# Nanobody variants against a DUF892 domain-containing protein

The starting design is a 119-residue nanobody (VHH) that sits against the helices and adjoining loops of a DUF892 domain-containing protein from Alphaproteobacteria. All structures and mutation effects described here come from computational prediction, not from measurement.

Target sequence: MAIYRLLQNSPLSPEEITILTDAYERTLRALCLVDRNDPITDLIAKKIIELEQRGVREAKQLSALAIQELGVSPP

Starting design: QLQLVESGGGLVQAGGSLRLSCTASGRPDGMGWFRQGPGKEREFVALILWDYGITYYADSVKGRFTISRDNAKNTLYLQMNSLKSEDTAVYYCAAFRWDNYGGSYFNYWGKGTRVTVSS

Co-folded model of the target and the binder:
């Protein structure tokens, strides 16, 4: 997954990585996107990581906030 | 159905600047620039999400290139500063709309504009 590439050197726990990857997958499903090495999926992954760094710790909240802050309209 | 027309390519000396433009025939959900250098695969340069203007850049151009848009004119810009010989390429404008399922995200493409950076 694109999000793993962005987390390679991160000191995050397995639990934190699971939350971030769940949020990433939820966001892709909501936008009808597929996981691949693509600039749009990279942007989504970076936003989710940013939100987790700001203290959001729950996958559904991460996904909803990422969609909101990027200004995207799900199909 | 979305038509894209690039302009602004040309010959420029290393260290110089150039501004590319791309006009879309209708409103996109996002636009971006890709480039293909001689003998290379096409690579991503920059994108902008249309509503909020959120930008994303390839590492190779960060700090040198600036992507922007004019919502009223459906026009995308790429300001290229501190140009290097490795920036020589055909630059393609690309666009997407979120209503495409299961396919390429950038599914509308211009014909390209050539940029040559001489040393």
């Amino acid at each position: 997954m694109a999000i793993y590439r962005l987390l390679q050197n991160s000191p995050l726990s397995p639990e934190e990585i699971t939350i971030l990857t769940d949020a990433y997958e939820r966001t892709l499903r909501a936008l009808c996107l597929v996981d691949r090495n693509d600039p749009i999926t990279d942007l989504i992954a970076k936003k989710i990581i940013e939100l987790e760094q700001r203290g959001v710790r729950e996958a559904k909240q991460l996904s909803a906030l990422a969609i909101q802050e990027l200004g995207v309209s799900p199909p | 159905q979305l038509q894209l027309v690039e302009s602004g390519g040309g010959l420029v000396q290393a260290g110089g600047s150039l501004r590319l433009s791309c006009t879309a025939s209708g409103r996109p959900d996002g636009m971006g620039w890709f480039r293909q250098g001689p003998g290379k695969e096409r690579e991503f340069v920059a994108l902008i999400l249309w509503d909020y203007g959120i930008t994303y850049y390839a590492d190779s151009v960060k700090g040198r290139f600036t992507i922007s848009r004019d919502n009223a004119k459906n026009t995308l810009y790429l300001q290229m500063n501190s140009l290097k010989s490795e920036d020589t390429a055909v630059y393609y404008c690309a666009a997407f709309r979120w209503d495409n399922y299961g396919g390429s995200y950038f599914n509308y493409w211009g014909k390209g504009t050539r940029v040559t950076v001489s040393s």

Residues are numbered sequentially along each chain, without an antibody scheme. The interface is largely hydrophobic. Binder F44 and L47 rest on target P39, while binder F96, W98 and F106 gather around target I40. Binder L49 and I54 cover target L43 and L70, and binder Y52 lies along target E69 to G71. Binder Y56 forms a hydrogen bond with target D42, binder Y105 leans on target R36, and binder K62 is near the similarly charged target K46.

Each step makes one mutation in the running best, which is initially the starting design.

## Step 1: L to I at position 49

Versus the running best, L to I at position 49 is predicted to bind far worse. The leucine lies against target L43 and L70, whereas the variant cannot be placed reliably on the target. Isoleucine is as large and as hydrophobic but branches closer to the backbone, which suggests that shape matters here. L49 is retained.

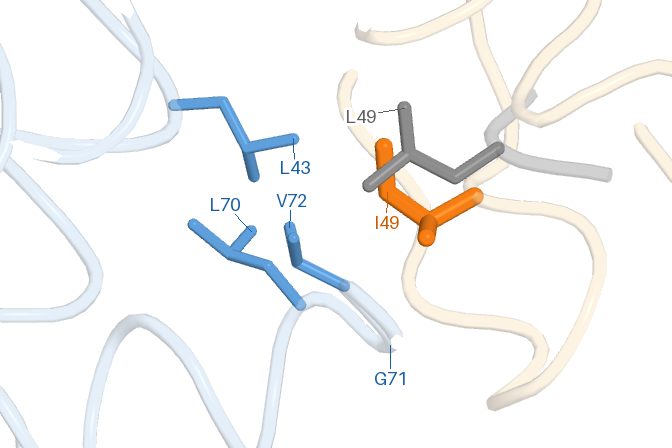
L to I at position 49 near target L43, L70, G71 and V72, with the old side chain in gray, the new one in orange and target residues in blue. Here and below, any dashes link polar atoms that lie close in one sampled model; the discussion ignores those that don't recur across predictions.

## Step 2: L to F at position 49

With L to F at position 49, the binder is expected to hold the target much more loosely. No dependable complex emerges to replace the leucine's fit against target L43 and L70. A rigid aromatic ring may be too bulky for this spot, despite its hydrophobicity. The mutation is dropped.

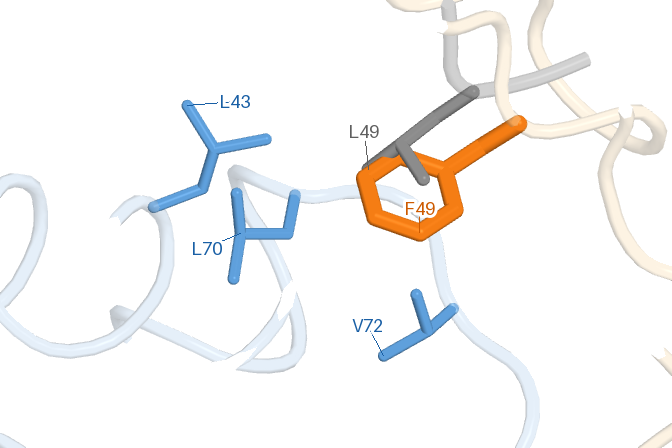
L to F at position 49, with target L43, L70 and V72.

## Step 3: I to Q at position 54

The likely result of I to Q at position 54 is far worse binding. Isoleucine shares the patch formed by target L43 and L70, and with glutamine the binding mode becomes uncertain. A polar amide is probably a poor cover for these leucines. I54 stays.

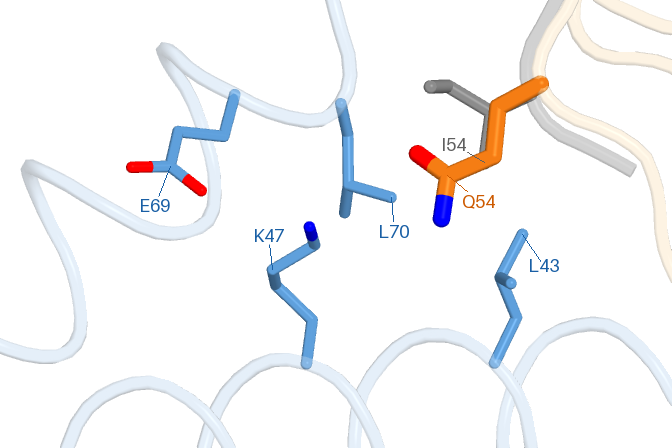
I to Q at position 54, with target L43, K47, E69 and L70.

## Step 4: F to I at position 96

F to I at position 96 is likely a major setback. The phenylalanine presses on target I40, and the variant has no well-defined position on the target. The smaller, branched side chain may leave unfilled the space that the ring occupies. F96 is kept.

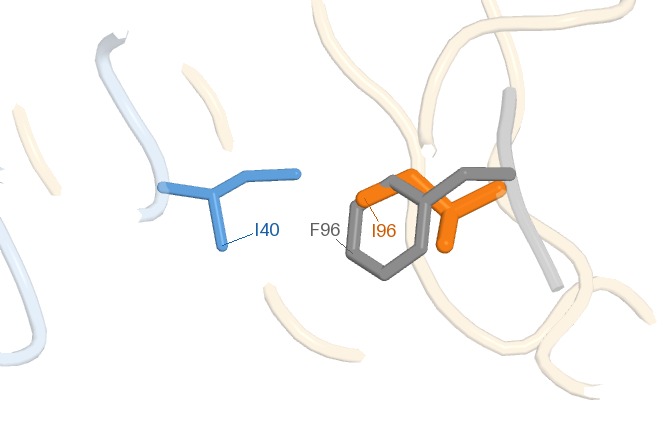
F to I at position 96 beside target I40, with the variant overlaid on the earlier design's pose.

## Step 5: L to R at position 49

If the binder is given L to R at position 49, it will likely bind the target far worse. A long, charged side chain replaces the nonpolar partner of target L43 and L70, and no reliable arrangement is found. Burying that charge is presumably costly. Together with isoleucine and phenylalanine, this points to a close fit for leucine, which remains.

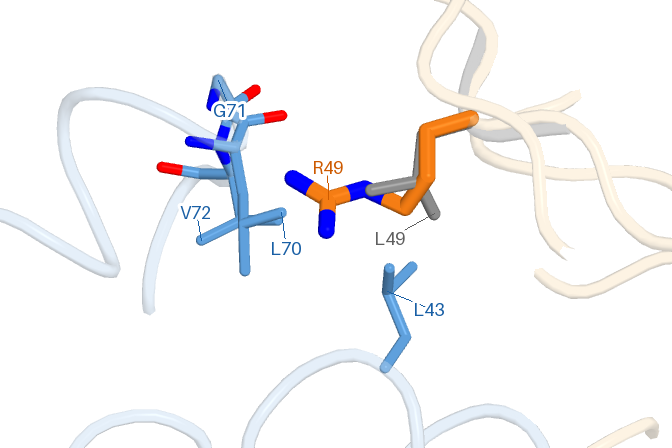
L to R at position 49, overlaid on the earlier pose, with target L43, L70, G71 and V72.

## Step 6: Y to F at position 56

Relative to the running best, Y to F at position 56 is predicted to bind much worse. The tyrosine contacts target P39, D42 and K46 and hydrogen-bonds to D42. Phenylalanine lacks only the hydroxyl, yet the complex is no longer modelled with confidence, suggesting that this bond is important. The mutation is not kept.

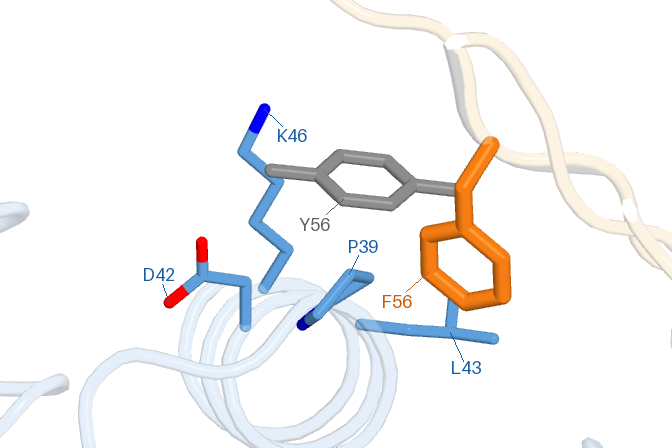
Y to F at position 56, overlaid on the earlier pose, with target P39, D42, L43 and K46.

## Step 7: G to D at position 102

With G to D at position 102, modelled binding is far looser. The glycine only grazes target C32, so its contacts do not explain why the variant lacks a credible placement. The binder loop may need glycine's flexibility or may tolerate a charge poorly. G102 stays.

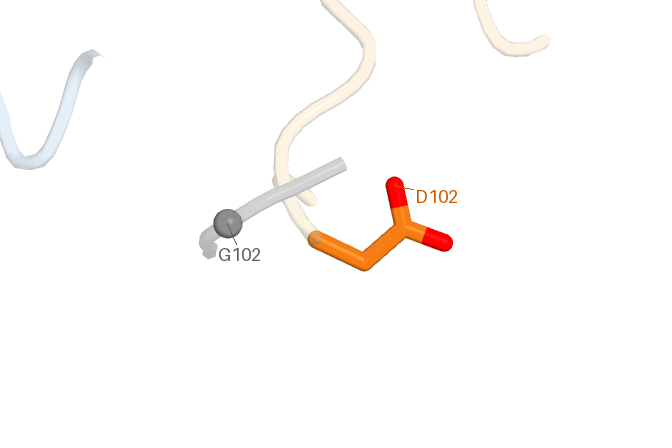
G to D at position 102, overlaid on the earlier pose, with no target residue near enough to be drawn.

## Step 8: W to D at position 98

For W to D at position 98, the forecast is far worse binding. The tryptophan spans target L33, I40 and V72, linking a helix with the loops nearby. With aspartate the docking is unresolved, plausibly because a small, charged group cannot replace that broad nonpolar surface. W98 is retained.

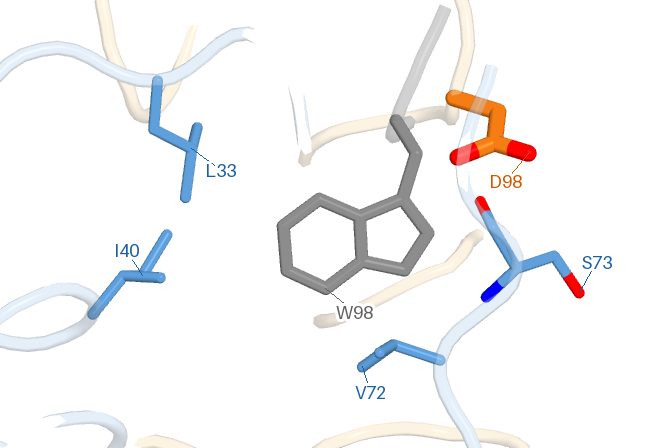
W to D at position 98, overlaid on the earlier pose, with target L33, I40, V72 and S73.

## Step 9: G to A at position 103

G to A at position 103 is likely neutral. The glycine has no consistent contact with the target, while the alanine makes a hydrogen bond through its backbone to target R36. The added bond brings no evident benefit, perhaps because it merely replaces one to water. The running best is unchanged.

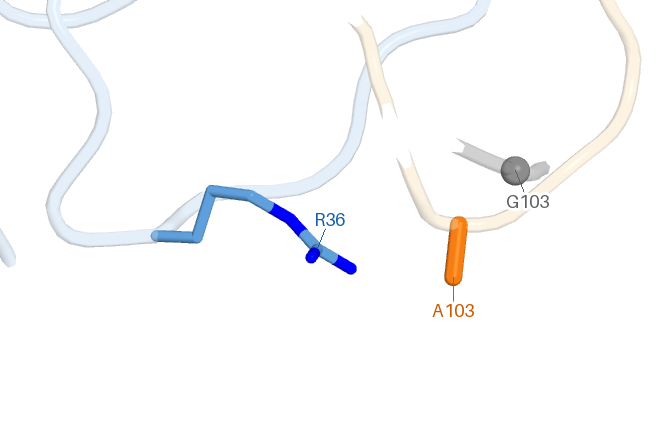
G to A at position 103, with target R36.

## Step 10: L to Y at position 47

Given L to Y at position 47, the nanobody will likely bind much worse. This framework leucine rests on target P39, and the tyrosine variant cannot be docked convincingly. The larger ring may prevent the framework from seating against the target helix. L47 remains.

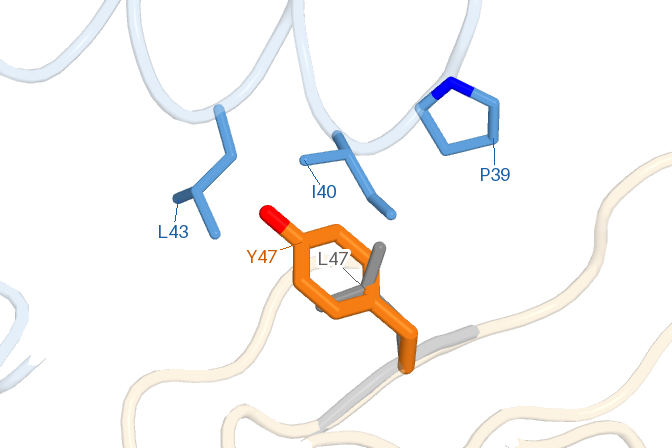
L to Y at position 47, overlaid on the earlier pose, with target P39, I40 and L43.

## Step 11: Y to Q at position 56

Versus the running best, Y to Q at position 56 is predicted to bind about equally well. Glutamine gives up the ring's packing against target P39, D42 and K46, but touches target L43 and preserves the hydrogen bond to D42. Set beside the phenylalanine result, this suggests that the bond matters more than the ring. With no clear gain, Y56 stays.

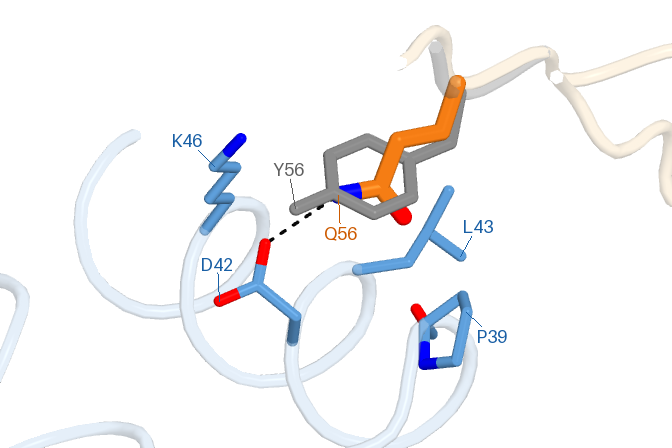
Y to Q at position 56, with target P39, D42, L43 and K46.

## Step 12: D to Y at position 99

With D to Y at position 99, the binder is predicted to hold the target more tightly. The aspartate has no stable partner on the target. Tyrosine lies against target L31, V72, P74 and P75 and hydrogen-bonds to the backbone of target S73, while binder W98 gains contact with target L31. The ring appears to extend the hydrophobic interface onto the target's C-terminal loop, where prolines offer good surfaces for an aromatic group. This variant becomes the running best.

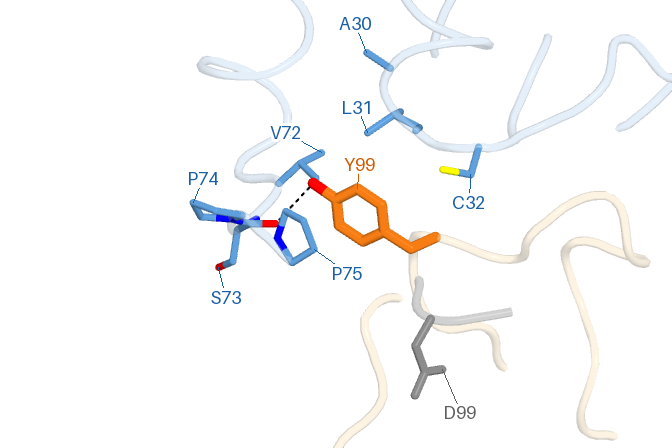
D to Y at position 99, with target A30 to C32 and V72 to P75.

## Step 13: F to D at position 106

The expected result of F to D at position 106 is far worse binding. The phenylalanine belongs to the aromatic cluster around target I40, and the variant yields no trustworthy complex. Aspartate probably strips cover from I40 while placing a charge against it. The running best keeps F106 along with Y99.

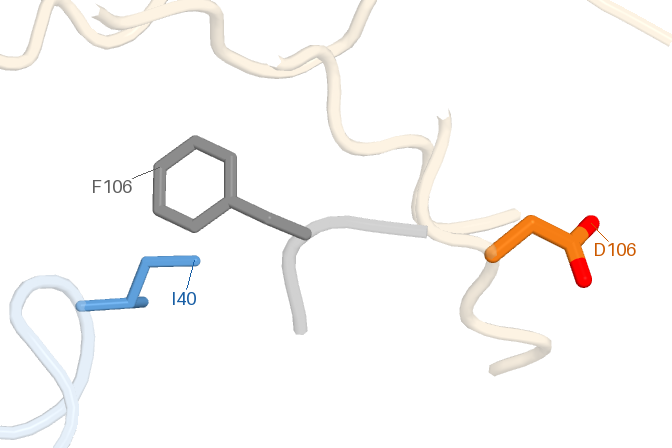
F to D at position 106, overlaid on the earlier pose, with target I40.

## Step 14: D to G at position 51

D to G at position 51 is likely an improvement. The aspartate only brushes target G71 and S73, glycine makes no persistent contact, and binder Y99 loses its hydrogen bond to the target S73 backbone. The contacts therefore do not explain the gain, though removing a poorly paired charge or freeing the binder loop could contribute. G51 is carried forward with Y99.

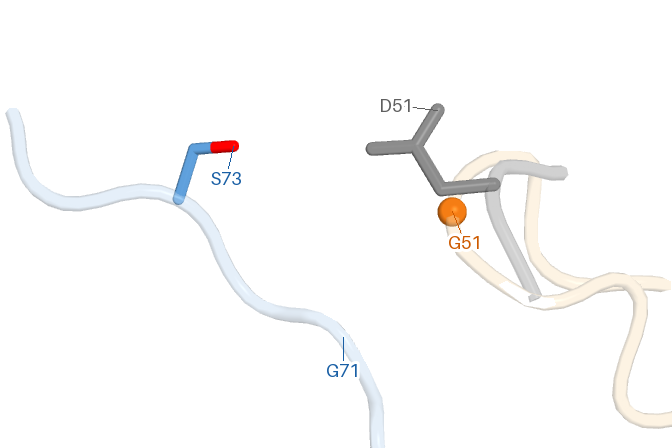
D to G at position 51, with target G71 and S73.

## Step 15: Y to E at position 101

If the binder is given Y to E at position 101, it will likely bind much as before. The tyrosine's contact with target C32 disappears, and glutamate finds no regular partner. Binder S104 now hydrogen-bonds to the backbone of target L31 and C32 and touches target L33, while binder Y105 loses contact with target I40. These gains and losses may cancel. Y101 is retained.

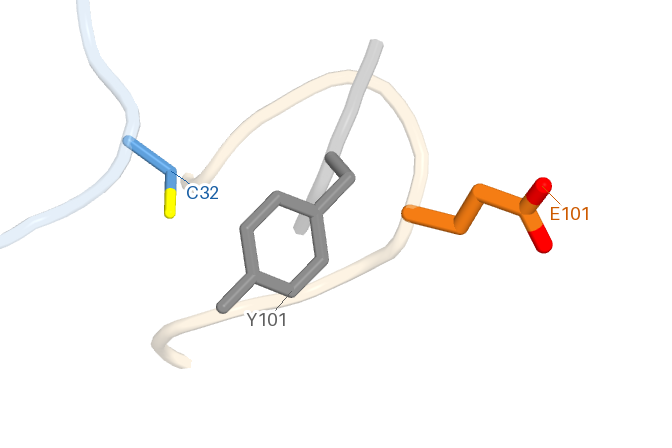
Y to E at position 101, with target C32.

## Step 16: Y to F at position 105

Compared with the running best, Y to F at position 105 is predicted to bind worse. The tyrosine sits among target L33, R36, D38, I40 and T41 and hydrogen-bonds to the backbone of target V34. Phenylalanine loses that bond and the contacts with R36 and T41. Binder Y99 and Y101 gain hydrogen bonds to the target backbone, but these apparently do not compensate. The hydroxyl seems to anchor the ring, and Y105 stays.

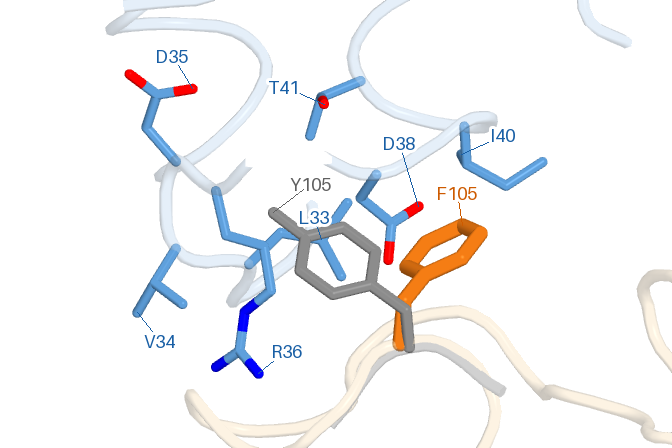
Y to F at position 105, with target L33 to R36, D38, I40 and T41.

## Step 17: L to Y at position 47

On the binder that now carries G51 and Y99, L to Y at position 47 is predicted to loosen binding greatly. Leucine touches only target P39, whereas tyrosine also reaches target I40 and L43. However, binder L49 loses target L70, and binder Y56 loses both target P39 and its bond to target D42. A new bond from Y56 to target K46 and a contact between binder W98 and target L33 do not appear to make up for this. The ring probably displaces its neighbours, consistent with step 10, and L47 is kept.

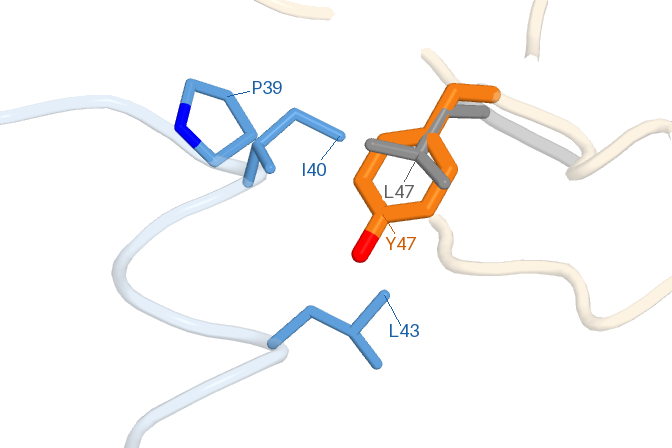
L to Y at position 47, with target P39, I40 and L43.

## Step 18: I to R at position 54

For I to R at position 54, the likely outcome is far worse binding. In the running best the isoleucine rests on target L70, while arginine brings a positive charge close to target K47. Binder L47 and Y56 both lose target P39, and Y56 loses its bond to target D42. Y56 does gain target L43, and binder Y99 adds bonds to the target backbone. As with glutamine, lost hydrophobic contact is a plausible cause, here compounded by repulsion. I54 remains.

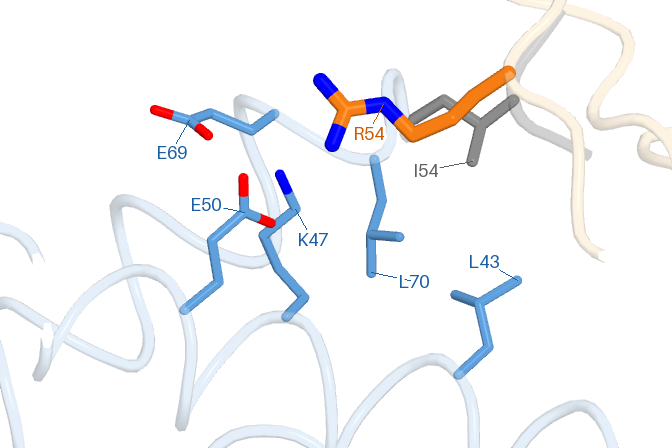
I to R at position 54, with target L43, K47, E50, E69 and L70.

## Step 19: F to W at position 106

F to W at position 106 is likely an improvement. Tryptophan preserves the contact with target I40 and adds a hydrogen bond to target D38. Binder W98 also regains target L33, and binder Y99 bonds to the backbone of target L31 and S73. The indole seems suited to this boundary, offering a nonpolar face to the isoleucine and an NH donor to the aspartate. W106 is carried forward.

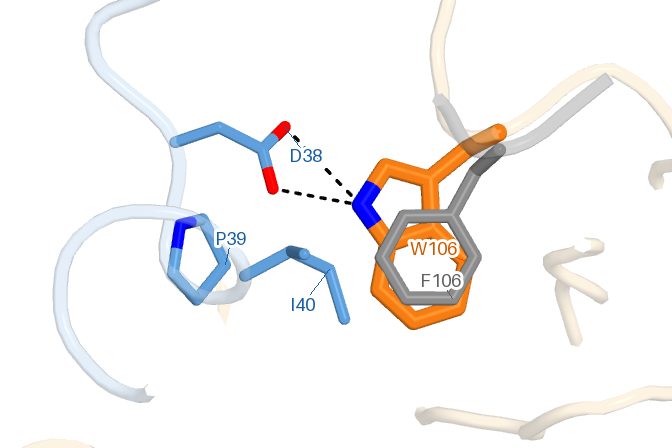
F to W at position 106, with target D38, P39 and I40.

## The final design

The best design overall combines D to G at position 51, D to Y at position 99 and F to W at position 106. It is predicted to bind far better than the starting design, and its interface is modelled with confidence.

Final design: QLQLVESGGGLVQAGGSLRLSCTASGRPDGMGWFRQGPGKEREFVALILWGYGITYYADSVKGRFTISRDNAKNTLYLQMNSLKSEDTAVYYCAAFRWYNYGGSYWNYWGKGTRVTVSS

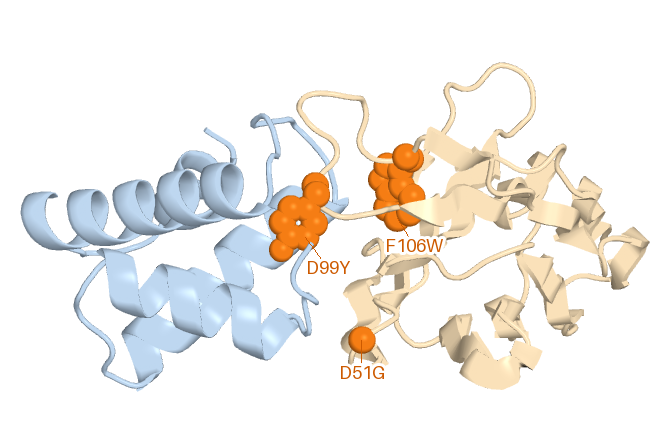
The whole final complex, with the target in pale blue, the binder in pale orange and the side chains that differ from the start as orange spheres.

## What this target wants from a binder

The predictions favor closely fitted hydrophobic cover over target P39, I40, L43 and L70. On the binder, this means leucine at positions 47 and 49, isoleucine at 54, phenylalanine at 96 and tryptophan at 98.

Around that core, they favor side chains that both pack and form hydrogen bonds. Binder Y99 reaches the target's C-terminal loop, binder Y105 bonds to the backbone of target V34, and binder W106 bonds to target D38. Binder position 56 appears to need a donor for target D42, with tyrosine and glutamine serving about equally. Glycine is preferred to aspartate at binder positions 51 and 102, while positions 101 and 103 tolerate the mutations tried.

The predictions disfavor charged or strongly polar residues in the core, including a positive charge near target K47. They also argue against extra bulk at binder positions 47 and 49, isoleucine at 49 or 96, and trading tyrosine for phenylalanine at 56 or 105. An added contact is not sufficient by itself, especially when it comes at the expense of neighbouring ones.